# An antibody Fv against 6-carboxy-5,6,7,8-tetrahydropterin synthase

Target, 6-carboxy-5,6,7,8-tetrahydropterin synthase: MKLQAIRLHDFSMGHRVIGEGPDNKCAHLHGHNYRVIFYCESEQESDTDNSSGYVVNLSIVKEKLCMWVEDNYDHRMMIWDKDPILSKLQELEPDHIVSVPFKPSTENIAHHLLTVVGPLQLAGTGARLTKVEIIETMKCSSIAEI

Starting Fv, numbered sequentially along each chain: VH: DVQLQESGPSLVKPSQTLSLTCSVTGDSITRHAWSWIRKFPGNRLEYMGYVLNEEFIYYNPSLKSRISITRDTSKNQYYLDLNSVTTEDTATYYCANYRQGYWGQGTLVTVSA VL: DIVLTQSPATLSVTPGNSVSLSCRASQSKKGTFHWYQQKSHESPRLLIKYASTRESGIPSRFRGRGRGTRFRLSINSVETEDFGMYFCQQRNIFNSTFGGGTKLEIK

Computed backbone of the complex, before any changes:
Amino acid sequence: MKLQAIRLHDFSMGHRVIGEGPDNKCAHLHGHNYRVIFYCESEQESDTDNSSGYVVNLSIVKEKLCMWVEDNYDHRMMIWDKDPILSKLQELEPDHIVSVPFKPSTENIAHHLLTVVGPLQLAGTGARLTKVEIIETMKCSSIAEI
Amino acid sequence: DVQLQESGPSLVKPSQTLSLTCSVTGDSITRHAWSWIRKFPGNRLEYMGYVLNEEFIYYNPSLKSRISITRDTSKNQYYLDLNSVTTEDTATYYCANYRQGYWGQGTLVTVSA
Amino acid sequence: DIVLTQSPATLSVTPGNSVSLSCRASQSKKGTFHWYQQKSHESPRLLIKYASTRESGIPSRFRGRGRGTRFRLSINSVETEDFGMYFCQQRNIFNSTFGGGTKLEIK
């Protein structure tokens, strides 16, 4: 039996996604009120003898993932590290630019949280991040899943 | 329990490549990210970088043009290559997991003509 | 990049007395903060993770506290085994920096 711990977190963040052609509206600086949903499992194989009854501690998910997003993404501007405007933005807002090694589309943000942030933040806790959903608007979301 | 051990040459000539191996036992290398850290003779520590997997590797910007960190999951090992060394790269080199709760014993590498 | 400044550089203490080591970050970055001990001829040892949580097996006389740009490591009733180097570290996914260290030595 596989048990999951699920927590959501809301954050506001700006970004732009360049390189999709001259009429790409996402290439202008803009922002969203995002909702991220984290799905975690125990690294231990569930034991059918029931003696453990393990569920991933939701406080670990909050502390390692939700608060990480709060501290690192909330009220920040996310910019690809090869974006030509990066250095000018860092000059204007030295403490509030998030430079990332990927174009900051919602799909890439979810993938990064799943494959990089999760493994690094949860290391040694006994929990594993298996799915990330990001809701960008009421009509748009992206899912990264193992 | 997880154990790490550095191996490689103790003496490297200037302009050559410093190459080190970290052998990991007690867990699969794929379950964690793995770091290289060095300590200079003046007791200053420098974080060099880490490898999570083949698609995500972090390098300290001061070393970015010279450093490569790779892994071999079949051997349960990860590696440091530092190109174009100078005497200023003389240090004790440590491997450690990303959380830095497990460290190797360290290996002194001297860069000298 | 963040610079971590540890003070004092050297701290002389008689065993049994208590000390406090300081680490200051040049910026308030969203990362995690950790303390390490390194005795002569040994590898660094993680003492305090996440500013205030002792690593397993670390004696209760070691206490960490702080947030933002100012962090402290306290050692109550220093024992002879505690002498050596102490390093602070700020770590995030895209950056990691150590302080310059404090040498704790017998007075």

Every structure, and every gain, loss or lack of effect described here, was estimated by computation rather than measured.

## The helical surface around V116 and L120

The first step combined heavy-chain F56→D + light-chain I93→M. Heavy-chain F56, in CDR-H2, rested against target H112 and V116, while light-chain I93, in CDR-L3, lay against target W68, V117 and L120. The pair was flagged for a possible large loss of affinity, and the starting design remained the baseline. No reliable binding arrangement emerged. A carboxylate is costly to bury beside a valine, and methionine is longer and more flexible than isoleucine, so either substitution could have disturbed this largely nonpolar surface.

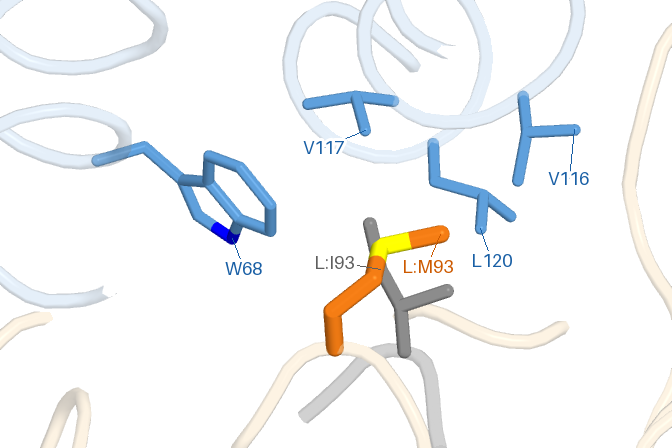
Light-chain I93→M beside target W68, V116, V117 and L120, with the old side chain in gray, the new one in orange and target residues in blue. Only one of the repeated predictions is pictured each time, with dashes for its possible hydrogen bonds; a bond that most other predictions lack is treated as absent in the text.

The next step made heavy-chain L52→W + F56→L, both in CDR-H2. L52 had contacted target V116 and P119, next to the patch covered by F56. This variant was predicted to lower affinity and was set aside. Its position on the target was too uncertain to assign contacts. Both new side chains were hydrophobic, which suggested a problem of shape, perhaps too little room for tryptophan, although the pair could not separate the two effects.

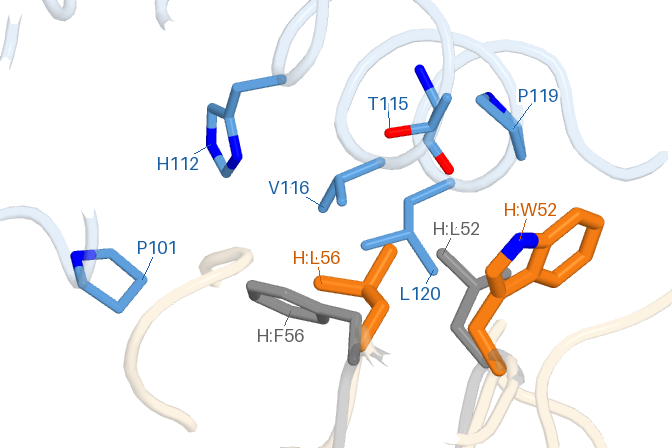
Heavy-chain L52→W + F56→L, laid onto the earlier design's pose, with target P101, H112, T115, V116, P119 and L120.

## Where CDR-H3 meets L120

Heavy-chain Y98, in CDR-H3, leaned on target L120, and the following step changed it alone, Y98→R. The substitution was computed to be strongly unfavorable for binding, so the baseline stood. The complex could not be modelled with confidence. A tyrosine ring offers a leucine a broad, uncharged face, and a flexible, charged arginine probably could not reproduce that fit.

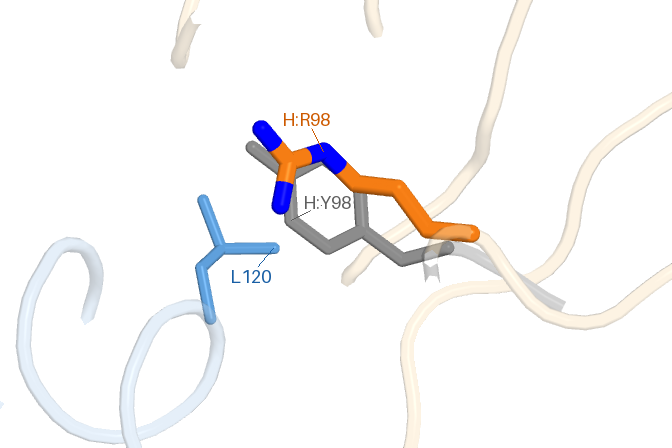
Heavy-chain Y98→R next to target L120.

The same contact with L120 was at stake in heavy-chain Y98→K + light-chain E55→A. Light-chain E55, in CDR-L2, had no lasting contact with the target. The thing to know about this pair was that it greatly weakened the predicted interaction, and it was dropped. Again no dependable pose appeared. The resemblance to the arginine result pointed toward the lost tyrosine, though an indirect effect of E55→A could not be excluded.

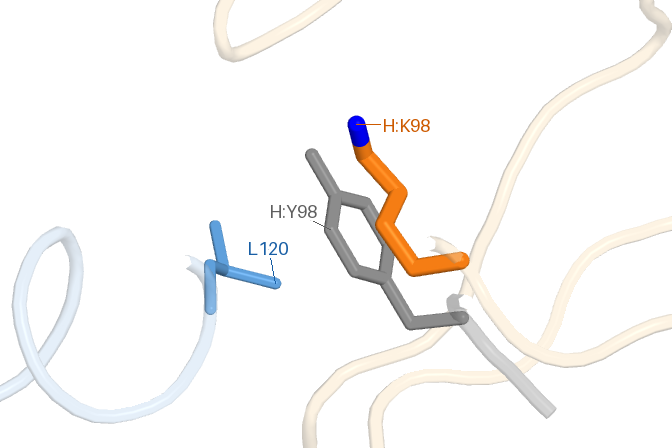
Heavy-chain Y98→K next to target L120.

Heavy-chain Y98→S then put a small, uncharged side chain in place of the ring that met L120. In this variant, the modelled bond with the target was far weaker than in the baseline, which was retained. The binder found no well-defined placement. Serine kept a hydroxyl and added no charge, so the simplest explanation for all three replacements was loss of the aromatic ring, whether it mattered for touching L120 or for supporting the antibody's own loops.

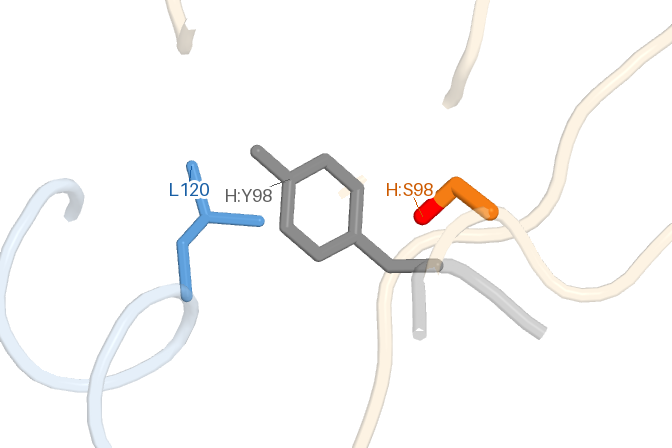
Heavy-chain Y98→S next to target L120.

## CDR-H2 and CDR-L3 along the helix

The sixth step paired heavy-chain F56→L + light-chain N95→S. F56 still lay on target H112 and V116, whereas light-chain N95, in CDR-L3, made no regular contact. The pair was flagged for a possible affinity gain and became the baseline.

Heavy-chain L56 now met target V116 and L120, heavy-chain L52 left V116, and light-chain S95 stayed clear of the target. Further away, heavy-chain R31 formed a backbone-to-backbone hydrogen bond with target G124, heavy-chain H32 settled against that glycine, and light-chain S28 reached target D95. A branched leucine may have nested better among the aliphatic side chains and let the Fv shift, but neither substitution was tested alone. The result also made L52→W the likelier source of trouble in the second step.

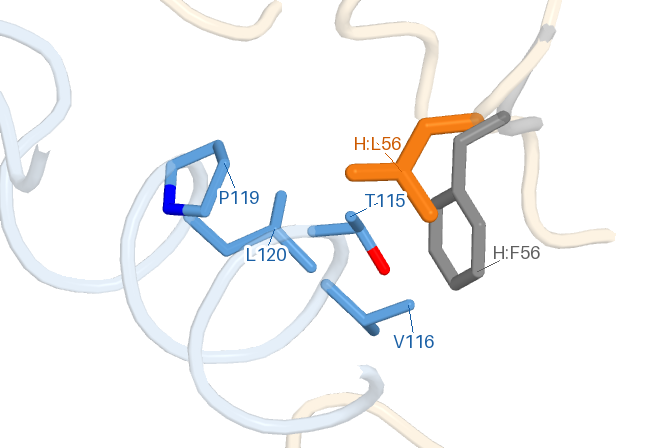
Heavy-chain F56→L, with the old binder laid onto the new pose, beside target T115, V116, P119 and L120.

Next came heavy-chain Y50→S + light-chain I93→V. Heavy-chain Y50, in CDR-H2, touched target L120, and light-chain I93 covered W68, V117 and L120. The prediction marked this variant as sharply affinity-lowering, and it was not kept. It yielded no trustworthy pose. Both substitutions removed bulk around the same target leucine and may have left it poorly enclosed, but their shares of the loss were unknown.

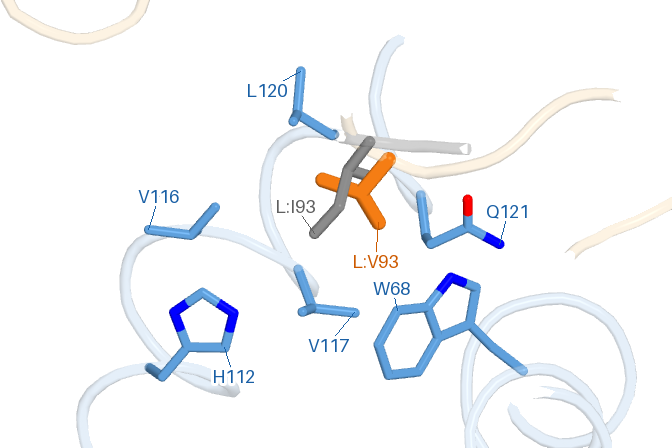
Light-chain I93→V among target W68, H112, V116, V117, L120 and Q121.

## The G124 loop and CDR-H3

Heavy-chain H32→R + R99→I changed two residues facing the end of the target helix and the loop beyond it. H32, in CDR-H1, lay against target G124. R99, in CDR-H3, hydrogen-bonded to the backbone of target Q121 and A123, despite sitting near the like charge of target K64. The combination was predicted to be highly unfavorable for binding, leaving the baseline unchanged. No convincing complex was obtained. Isoleucine has no side-chain donors for backbone carbonyls, which plausibly outweighed any relief of repulsion. The long, positive arginine at position 32 may also have fitted badly.

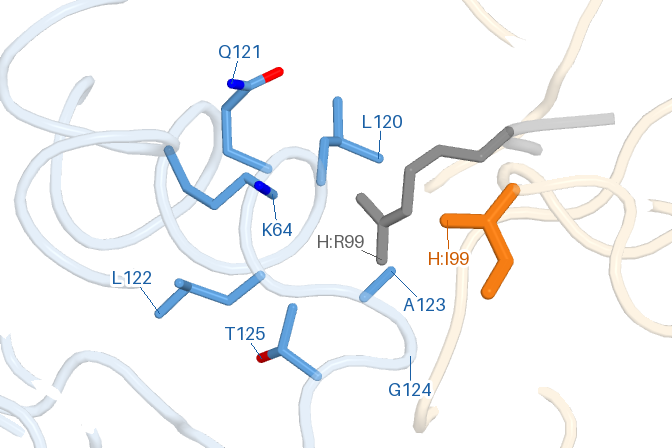
Heavy-chain R99→I near target K64, L120, Q121, L122, A123, G124 and T125.

The adjacent CDR-H3 residue, which had no persistent contact with the target, was changed by heavy-chain Q100→L. This substitution strengthened the predicted interaction and was carried into the baseline. The leucine did not engage the target either, so contacts did not explain the gain. An effect on the shape of the loop was one possibility.

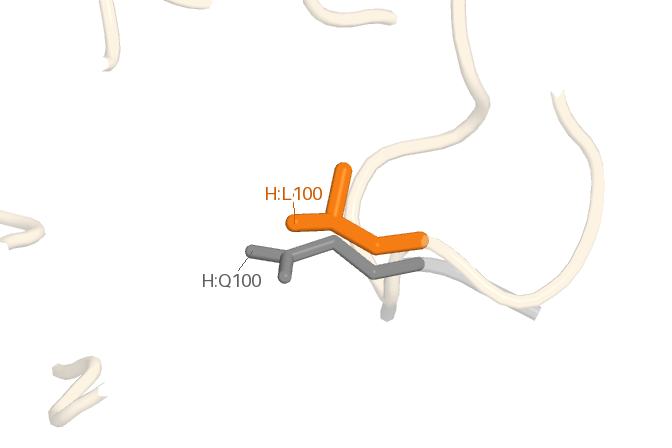
Heavy-chain Q100→L, with no target residue close enough to be drawn.

## Around K64, H112 and L120

Light-chain Y50→F removed the hydroxyl from a CDR-L2 tyrosine that hydrogen-bonded to target K64. In this variant, the computed bond with the target was weaker than in the baseline, and the tyrosine was kept. Phenylalanine held no steady contact with the target. Since the two residues differ only by the hydroxyl, that group's ability to accept a hydrogen bond from lysine was the likely contribution.

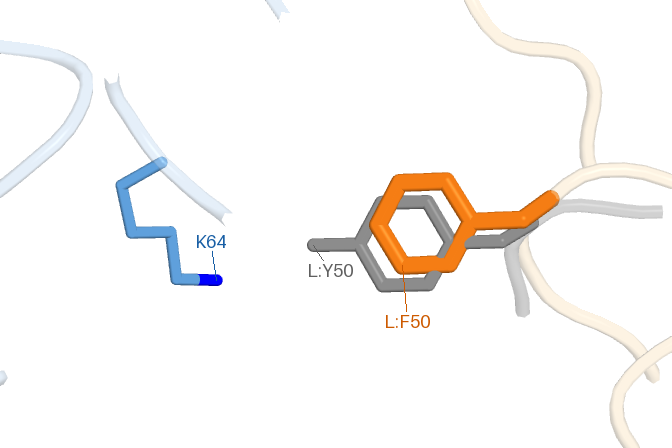
Light-chain Y50→F near target K64.

Light-chain F94→Y made the opposite chemical change, on a CDR-L3 ring resting against target H112. It was flagged as probably leaving affinity about the same, and it was not adopted at this step. The tyrosine still lay against H112 and also hydrogen-bonded to it. The new bond may have only repaid the cost of taking the polar groups out of water.

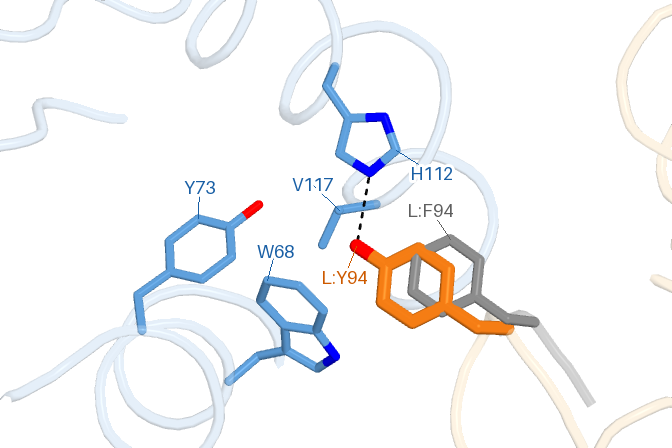
Light-chain F94→Y among target W68, Y73, H112 and V117.

That substitution returned in heavy-chain Y50→R + light-chain F94→Y, made on the same baseline, in which heavy-chain Y50 touched target L120 and light-chain F94 touched H112. The variant was predicted to enhance affinity, and both substitutions entered the baseline.

Heavy-chain R50 kept the contact with L120. Light-chain Y94 hydrogen-bonded to H112 and now packed against target W68. Light-chain I93 gained a contact with target Q121, while light-chain S28 lost its contact with target D95. Because F94→Y alone had been neutral, the gain appeared to require the arginine, by itself or together with the tyrosine. Its long aliphatic stem could cover a leucine in a way the serine tried earlier could not, although this did not explain its advantage over tyrosine.

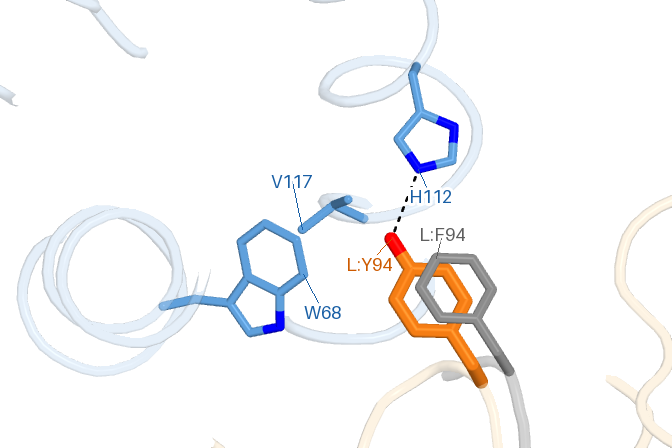
Light-chain F94→Y beside target W68, H112 and V117.

## CDR-H1 beside A123 and G124

Heavy-chain H32→D altered the residue lying against target G124. The substitution was computed to be favorable for binding and joined the baseline. Aspartate kept the G124 contact and gained no new partner, so the contacts left the improvement unexplained. A short, negative side chain may have suited a binding site carrying heavy-chain R31, R50 and R99. That reading also fitted the earlier loss with arginine here, although R99→I had accompanied it.

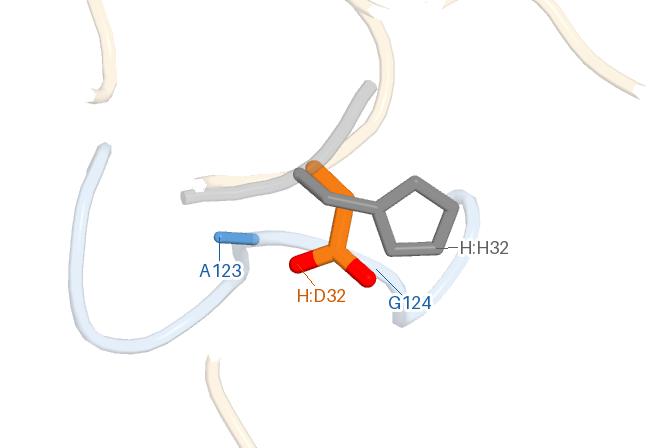
Heavy-chain H32→D beside target A123 and G124.

Heavy-chain A33→T enlarged the neighboring residue, which only grazed target A123. This substitution greatly weakened the modelled interaction and was rejected. Threonine merely brushed target L120 and A123, while light-chain K30 lost its contacts with target D71 and N72. The β-branched side chain may have crowded a tight space and tilted the Fv, loosening a distant edge of the interface.

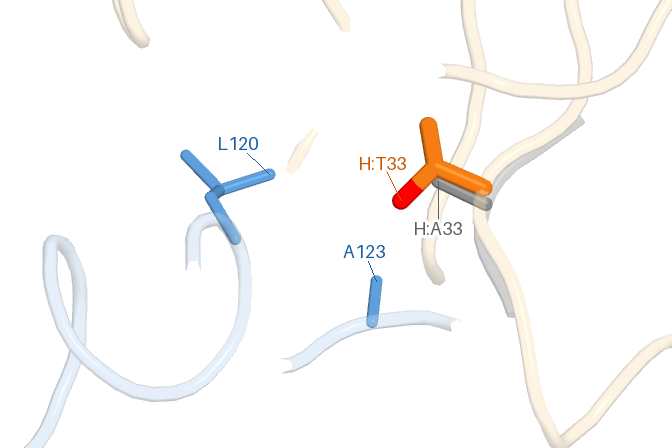
Heavy-chain A33→T near target L120 and A123.

## The assembled interface

The best design overall carried heavy-chain H32→D + Y50→R + F56→L + Q100→L and light-chain F94→Y + N95→S. It was predicted to bind far better than the starting Fv, with a confidently modelled interface.

Final Fv: VH: DVQLQESGPSLVKPSQTLSLTCSVTGDSITRDAWSWIRKFPGNRLEYMGRVLNEELIYYNPSLKSRISITRDTSKNQYYLDLNSVTTEDTATYYCANYRLGYWGQGTLVTVSA VL: DIVLTQSPATLSVTPGNSVSLSCRASQSKKGTFHWYQQKSHESPRLLIKYASTRESGIPSRFRGRGRGTRFRLSINSVETEDFGMYFCQQRNIYSSTFGGGTKLEIK

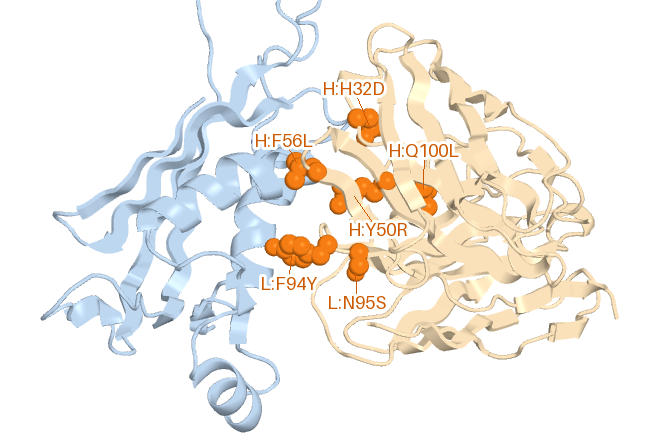
The whole final complex, with the target in pale blue, the binder in pale orange and side chains that differ from the start as orange spheres.

The predictions favored close nonpolar packing on the target's helical patch of W68, V116, V117, P119 and L120. Leucines at heavy-chain 52 and 56, the long side chain of heavy-chain R50 and isoleucine at light-chain 93 supplied it. They also favored keeping heavy-chain Y98, although it was not among the main contacts of the final model.

Around that patch, the preferred partners were polar: the light-chain Y50 hydroxyl for target K64, light-chain Y94 for target H112, and heavy-chain R99 for the backbone of target Q121 and A123. At target G124, the models favored the backbone hydrogen bond from heavy-chain R31, an aspartate at heavy-chain 32 and a small alanine beside it at 33.

The clearest things to avoid were replacing the ring at heavy-chain 98 with a charged or small residue, putting threonine at heavy-chain 33 and removing the hydroxyl at light-chain 50. Evidence from paired substitutions alone also argued against tryptophan at heavy-chain 52, aspartate at 56, serine at 50, arginine at 32, isoleucine at 99, and methionine or valine at light-chain 93.